Fitting a nanobody to a helical face of a bacterial DUF1289 protein

The chemical problem at this site was its mixed surface. The target, a bacterial DUF1289 domain-containing protein, presented a tryptophan, a tyrosine and aliphatic side chains on its helices, among lysines, an arginine and polar amides. A binder had to cover the greasy parts without stripping water from polar groups that it could not pair. Every structure and binding effect described here was computed, and none was measured.

Target sequence: MKPDTSTAMHQLIEQVRDSIPFSMPVSDLCSGICNGCSKKLIDYLDMELVDWEQRLDAGELPKLGDINRLAKTSWKIYRVLQKNQLIPE

Starting nanobody (VHH): EVQLVESGGGLVQPGGSLTLSCAASGFTSPIDVMAWYRQAPGKKRELVAYIESDGDTDYMKSVKGRFTISRDNAKNSVYLQMNSLRAEDTAVYYCAAKPAGGLTFYWGQGTLVTVSS

A model of the two together, with the target as the first chain:
């Protein structure tokens, strides 16, 4: 049995917050060649997580597609941060 | 229990070819991303290639044009065709899979590829 979508979304948000360096200072994001895209991506993802947290707190039940889209977006952002050497491996 | 089982590693001469295979079992959700990573002695593990369930792929720069990743969604299997192998491709190659809806990758035990004359 898969977890319900609310539990699944909470778990995903936790995984994203554990994996993405939302607290990284702008000076570390903007060192060297063109790290502005990394800041934009981190800020976008932070806004998405906050939005979902508020919707879940209000009792909204996410659809499976919402979870899959957030997971895919998060993974692609994680990959960009790796390519920009802002996170390991 | 989730399992990823790699096969196809071995000893090959420079310029040679190998095909790596990986079969995934025990997943309760569709697999979103399948990937190959490698780790050479004394080096960090690095992503070689990945393939999404819709067929989208990406490769590390040093293998583009030489390696081809493919998957068979019905068999939950991923393959890496490695051509024009070089000494620097020597590494333990790991299969990895990420189910839909999460960020967790599951890992195989690895298969050794040695490129040496």
């Amino acid at each position: 049995m898969k977890p319900d979508t609310s539990t699944a979304m909470h778990q995903l948000i936790e995984q994203v917050r554990d994996s993405i360096p939302f607290s990284m200072p702008v000076s570390d994001l903007c060192s060297g060649i063109c790290n502005g895209c990394s800041k934009k991506l981190i800020d976008y993802l932070d806004m998405e997580l906050v939005d979902w947290e508020q919707r879940l707190d209000a009792g909204e039940l996410p659809k499976l597609g919402d979870i899959n889209r957030l997971a895919k977006t998060s993974w692609k952002i994680y990959r960009v941060l790796q390519k920009n050497q802002l996170i390991p491996e | 229990e989730v399992q990823l089982v790699e096969s196809g590693g071995g000893l090959v001469q420079p310029g040679g070819s190998l095909t790596l295979s990986c079969a995934a079992s025990g997943f309760t959700s569709p697999i979103d991303v399948m990937a190959w990573y490698r780790q050479a002695p004394g080096k960090k593990r690095e992503l070689v290639a990945y393939i999404e369930s819709d067929g989208d792929t990406d490769y590390m720069k040093s293998v583009k044009g030489r390696f081809t990743i493919s998957r068979d969604n019905a068999k939950n299997s991923v393959y890496l065709q490695m051509n024009s192998l070089r000494a620097e491709d020597t590494a333990v190659y790991y299969c990895a899979a990420k189910p839909a809806g999460g960020l967790t990758f599951y890992w195989g035990q690895g298969t050794l590829v040695t490129v040496s004359s």

Residues are numbered sequentially along each chain, without an antibody numbering scheme. In the starting model, binder residues V33 (CDR1), Y50 (CDR2), and K98, L103 and F105 (CDR3) gathered around target W75, while acidic residues in CDR2 paired with target lysines. All substitutions were in the binder. Each mutant was made from, and compared with, the parent sequence, meaning the best design up to that point.

1. D58G came out behind in the prediction. In the parent sequence, this CDR2 aspartate formed a salt bridge with target K83, and the mutant could not be placed reliably on the target. Glycine removes the charge and also loosens the backbone, so either effect could have contributed. D58 was kept.

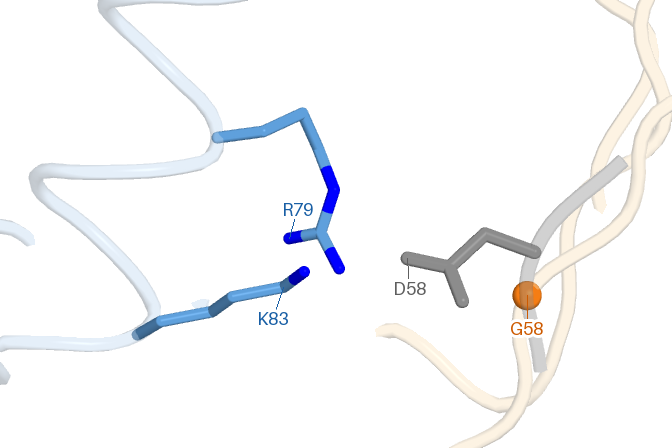
D58G beside target R79 and K83, with the old side chain in gray, the new one in orange and target residues in blue. In every panel, a dashed line is a polar contact in that particular model; the discussion ignores those that don't recur across predictions.

2. G101N+L103T was less likely to bind, by the model, and was dropped. In CDR3, G101 had made a backbone hydrogen bond to target N68. L103 had made one to target Q15 while resting its side chain against Q15, V16, S74 and W75. The mutant gave no dependable binding geometry. A short, polar threonine was plausibly a poor filler for the leucine's largely nonpolar niche, but its effect could not be separated from the loss of the glycine.

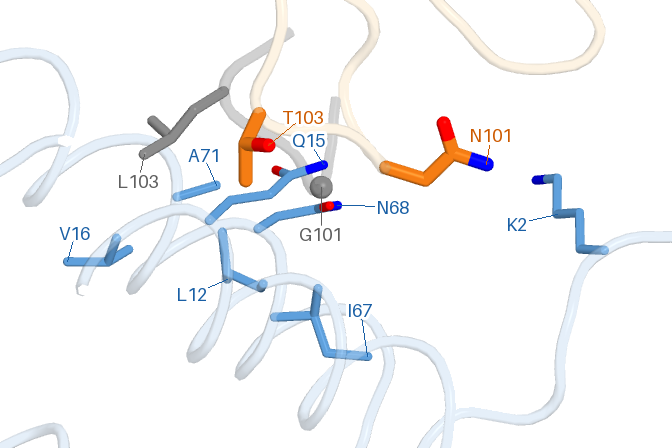
G101N+L103T laid onto the earlier design's pose, with target residues including Q15, V16 and N68.

3. With T28D+E52Q, the modelled interaction got weaker. Binder T28, in CDR1, had no lasting contact with the target, whereas E52, in CDR2, formed salt bridges with target K72 and K76. Glutamine keeps roughly the shape of glutamate without its charge, which made lost electrostatic attraction the obvious suspect. However, the mutant's placement was uncertain and T28D was not tested alone. Neither substitution was retained.

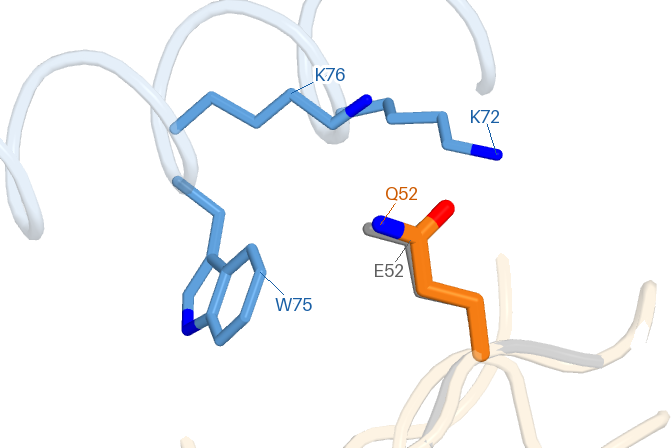
E52Q laid onto the earlier design's pose, near target K72, W75 and K76.

4. Y50W fell behind the parent sequence in the prediction. The CDR2 tyrosine had lain against target W75, and with tryptophan in its place the model settled on no clear arrangement. A larger aromatic ring offers more surface only if there is room for it, and the indole may have been too broad for this spot. The tyrosine stayed.

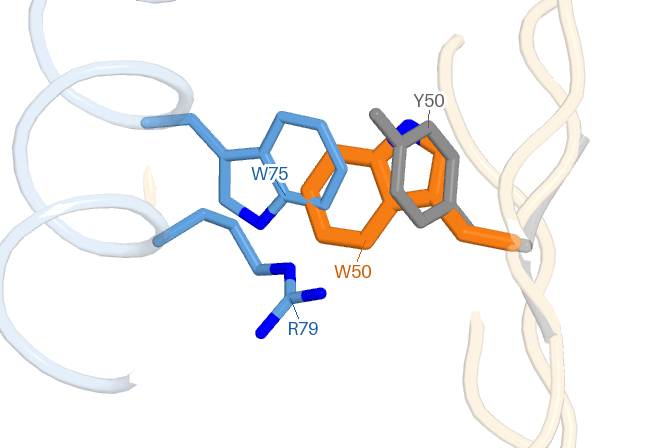
Y50W laid onto the earlier design's pose, with target W75 and R79.

5. G102T made the modelled interaction stronger. This CDR3 position only grazed target L12, Q15 and A71, both before and after the change, although elsewhere binder Y50 gained packing against target R79. The local contacts did not explain the gain. One possibility is that threonine, which allows fewer backbone conformations than glycine, steadied the loop. This mutant became the parent sequence.

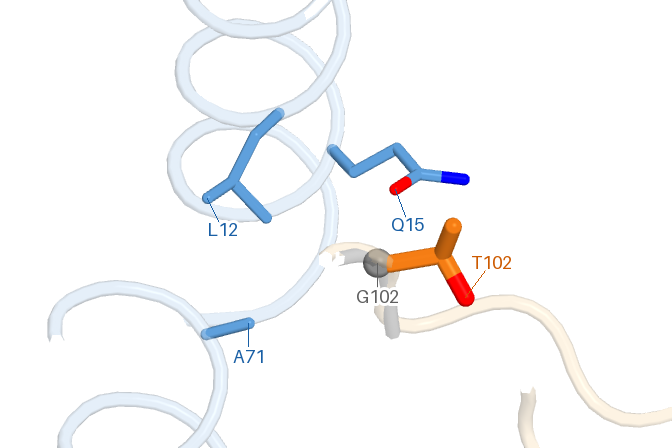
G102T with target L12, Q15 and A71.

6. K98I+T104R came out far behind in the prediction and was discarded. Both positions lay in CDR3, where K98 had leaned on target W75 and T104 had hydrogen-bonded to target Q15. The pair shifted a positive charge along the loop and replaced a compact hydrogen-bonding residue with a long one. With no trustworthy structure for the mutant complex, the loss could not be assigned to either change.

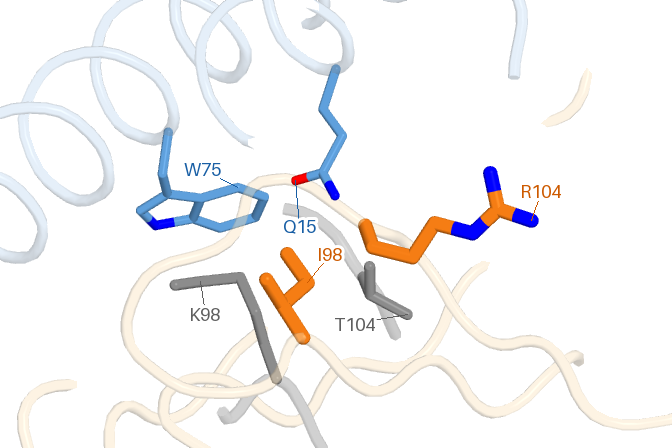
K98I+T104R with target Q15 and W75.

7. T102S+L103F was much less likely to bind, by the model. Binder T102 had only brushed the target, while L103 had been lodged among target Q15, V16, S74 and W75. The new contacts could not be read with confidence. Serine lacks threonine's branching methyl group and phenylalanine needs more room than leucine, so loop flexibility and fit may have changed together. The parent sequence stood.

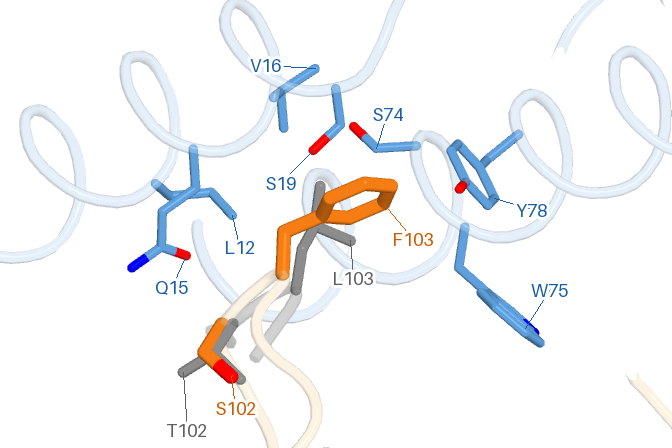
T102S+L103F with target residues including Q15, V16, S74, W75 and Y78.

8. K98I+L103F came out ahead in the prediction, and both substitutions were carried forward. Binder I98 still lay against target W75, now without a charge next to a lysine-rich surface. F103 kept the leucine's packing partners and the backbone hydrogen bond to target Q15, and also reached target S19 and Y78, suggesting that the ring filled the niche more completely. Elsewhere, framework Y37 gained packing and a hydrogen bond with target Q82, and binder Y50 gained a hydrogen bond to target R79. Binder L47 lost its contact with R79, and E52 lost its salt bridge to target K76. Each substitution had already appeared in a losing pair, which showed how little a double mutant says about its separate parts.

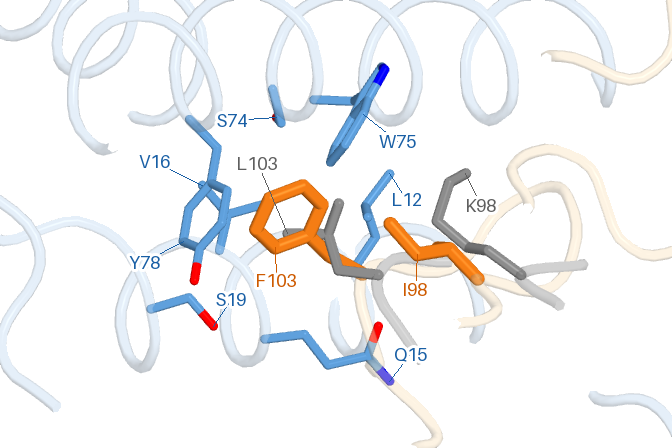
K98I+L103F with target residues including Q15, S19, W75 and Y78.

9. V33I left the modelled interaction much weaker. Isoleucine at this CDR1 position still touched target W75, as valine had. The mutant even added contacts with target R79, through packing by binder L47 and a salt bridge from binder D58. The contacts therefore did not account for the result, although the extra carbon may have crowded the arrangement around the tryptophan. Valine was retained.

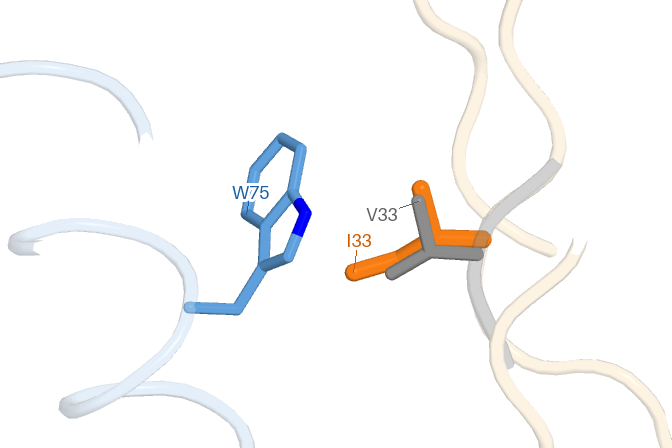
V33I beside target W75.

10. V33L also finished far behind in the prediction. This time the valine's contact with target W75 gave way to a complex too uncertain to interpret. Leucine and isoleucine branch at different atoms, but each is one carbon larger than valine, so limited space was an explanation that fitted both. The parent sequence was unchanged.

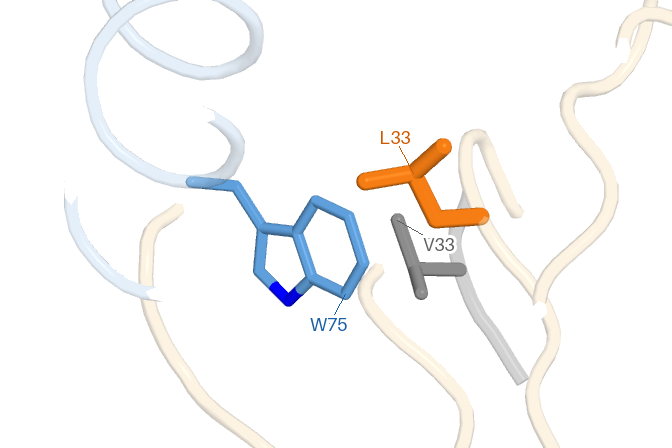
V33L beside target W75.

11. F105V made binding much less likely, by the model, and was not kept. The CDR3 phenylalanine had rested against target W75 and Y78, and the valine mutant found no convincing position on the target. Valine is hydrophobic too, but it probably lacked the reach and flat face needed to span these aromatic residues.

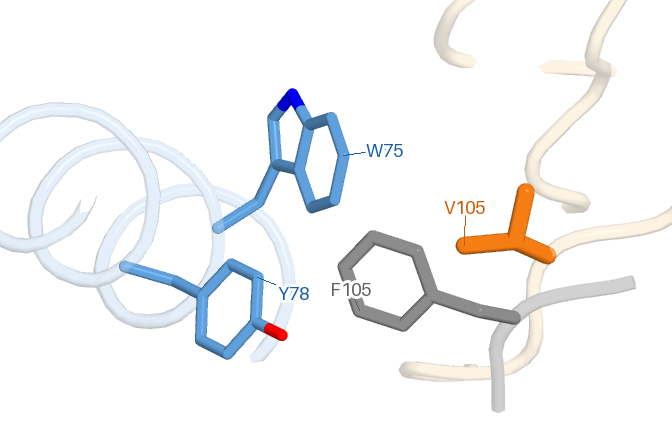
F105V with target W75 and Y78.

12. For V33L+F103I, the modelled interaction got much weaker, and no reliable pose emerged. The pair altered the binder's V33 contact with target W75 and removed the F103 ring that had stretched from target Q15 and V16 to W75 and Y78. Since V33L had been very unfavorable alone, this mutant said little about isoleucine at 103, except that it provided no rescue. Both were dropped.

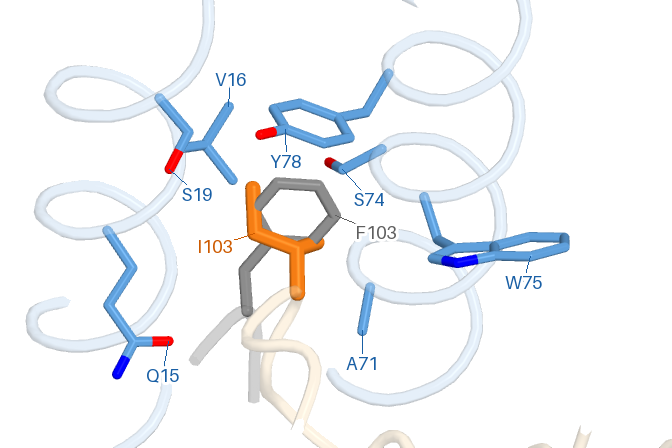
F103I with target residues including Q15, V16, S19, W75 and Y78.

13. F105Y came out far behind in the prediction. The tyrosine stayed against target W75 and added a hydrogen bond to it, but no longer packed against target Y78. The hydrogen bond from binder Y50 to target R79 disappeared, as did the contacts of binder Y37 with target Q82. Meanwhile binder L47 returned to R79, and E52 regained its salt bridge to target K76. Accommodating the hydroxyl may have shifted the whole interface, at a cost that the new hydrogen bond did not repay. F105 remained.

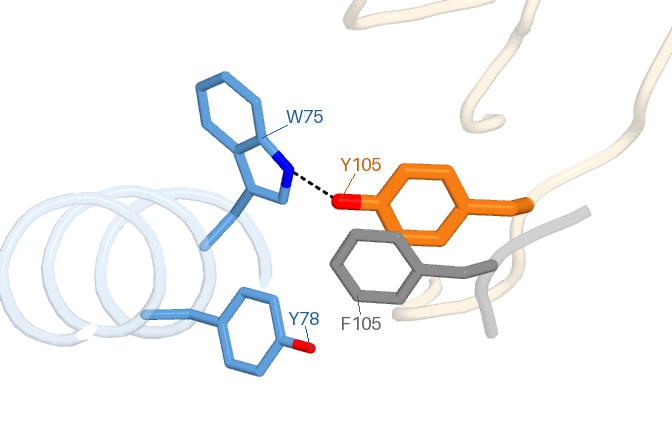
F105Y with target W75 and Y78.

14. A100L was more likely to bind, by the model. Alanine at this CDR3 position had scarcely reached target N68, whereas leucine packed against it, with no contact changes elsewhere. Asparagine is polar, but its methylene group and flat amide still offer a packing surface. The longer side chain probably extended the interface without disturbing its center, and L100 joined the parent sequence.

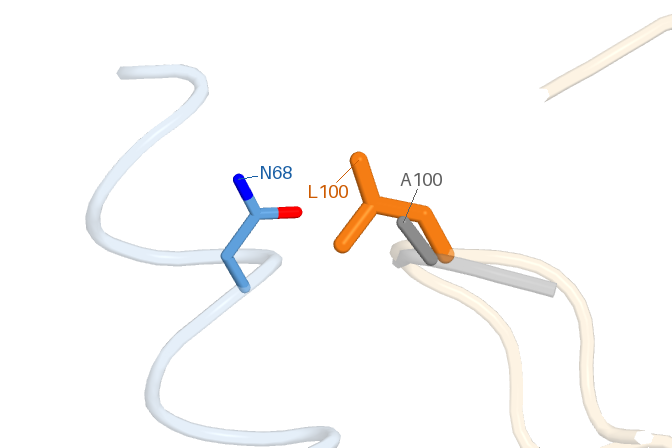
A100L beside target N68.

15. F103L, a return to the starting residue, made the modelled interaction much weaker. Leucine preserved the backbone hydrogen bond to target Q15 and the contacts with V16, S74 and W75, but lost packing against Q15, S19 and Y78. New contacts from binder L47 to target Q82 and from binder D58 to target K83 did not compensate. This mutant isolated position 103 and showed that phenylalanine mattered in this background, most likely by filling more of the niche. It was kept.

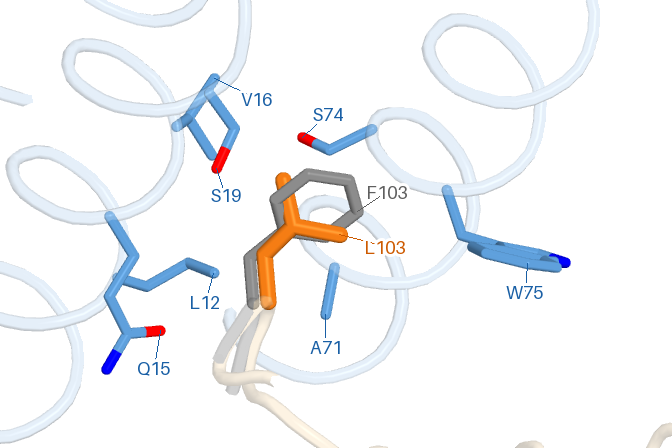
F103L with target residues including Q15, V16, S19, S74 and W75.

16. Y50F came out about level in the prediction. Phenylalanine maintained the packing against target W75 and R79 but could not make the tyrosine's hydrogen bond to R79. Taken with Y50W, this suggested that a ring of the original size mattered more than the hydroxyl, perhaps because water could replace that bond at little cost. The parent sequence kept Y50.

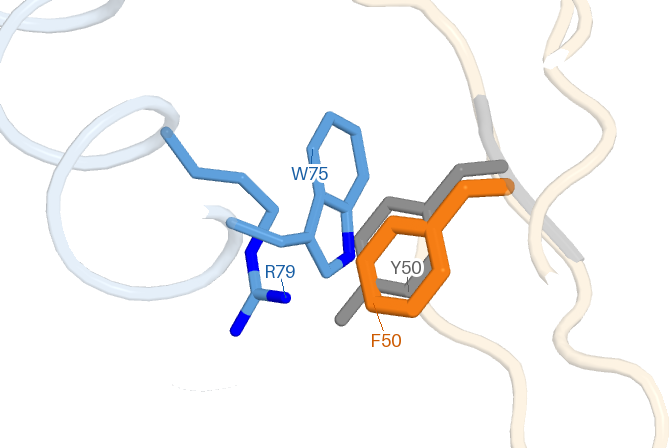
Y50F with target W75 and R79.

17. T57K+T104R came out ahead in the prediction and became the parent sequence. Position 57, in CDR2, made no persistent target contact as either threonine or lysine. At 104, arginine gave up the threonine's hydrogen bond to target Q15 and only skimmed that residue. These contacts did not explain the improvement, and neither substitution could be credited alone. The binder now carried both I98 and R104, the pair that had fared so badly in mutant 6, so their effect apparently depended on the surrounding sequence.

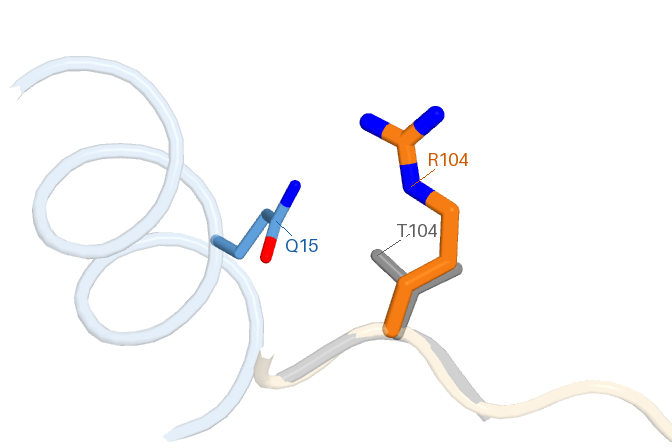
T104R beside target Q15.

18. G101L was far less likely to bind, by the model, and was rejected. In the parent sequence, this CDR3 glycine lay in light contact with target L12, I67, N68 and A71, and the mutant could not be positioned with any certainty. There may have been no room for a side chain so close to the helix, or the loop may have needed backbone angles that favor glycine. Either reading was consistent with the earlier pair containing G101N.

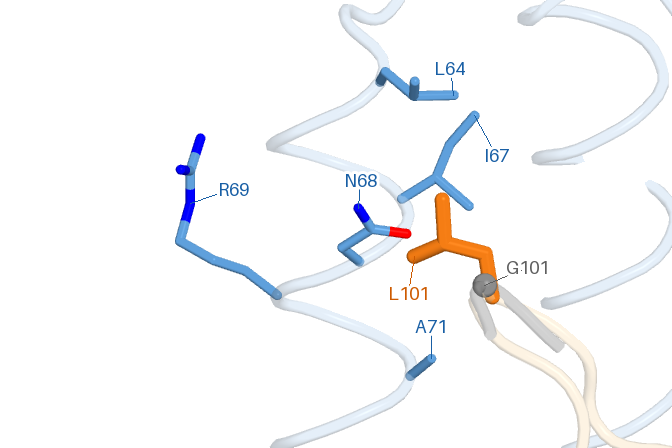
G101L laid onto the earlier design's pose, with target residues including I67, N68 and A71.

The best design overall was mutant 17, which carried T57K+K98I+A100L+G102T+L103F+T104R relative to the starting nanobody. It came out far ahead of the start in the prediction, and its interface was modelled with confidence.

Final sequence: EVQLVESGGGLVQPGGSLTLSCAASGFTSPIDVMAWYRQAPGKKRELVAYIESDGDKDYMKSVKGRFTISRDNAKNSVYLQMNSLRAEDTAVYYCAAIPLGTFRFYWGQGTLVTVSS

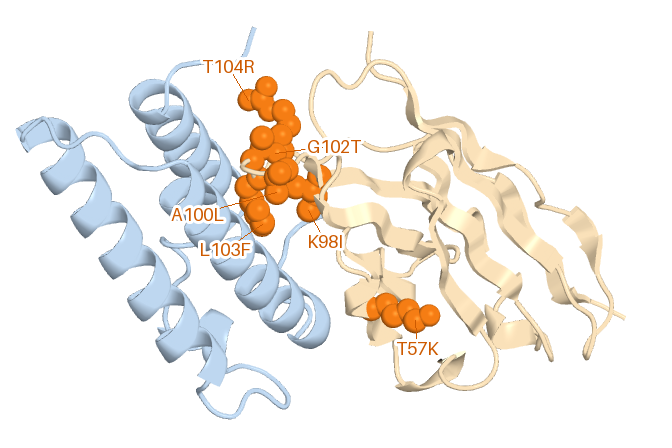
The whole final complex, with the target in pale blue, the binder in pale orange and side chains that differ from the start as orange spheres.

What the predictions favored was a closely fitted, mostly nonpolar enclosure for target W75, built from binder positions 33, 50, 98, 103 and 105. That meant a small valine at 33, tyrosine or phenylalanine at 50, and phenylalanines at 103 and 105, each also reaching target Y78. Isoleucine fitted at 98, although it was never tested alone. In the rest of CDR3, the model preferred leucine at 100 against target N68, glycine at 101 and threonine at 102.

Around that core, the favored design met polar groups with polar partners. Binder D32 and E52 paired with target K72, and E52 also hydrogen-bonded to W75. Binder Y37 bonded to target Q82, and the backbone at 103 bonded to target Q15. Framework K44 and L47 added packing against target E89 and R79, respectively.

The predictions argued against extra bulk at binder positions 33, 50 and 101, a smaller side chain at 103 or 105, and a hydroxyl on the ring at 105. More tentatively, they favored keeping the acids at 52 and 58. On this target, the size and shape of the side chains around W75 were a better guide to predicted binding than an added hydrogen bond or salt bridge.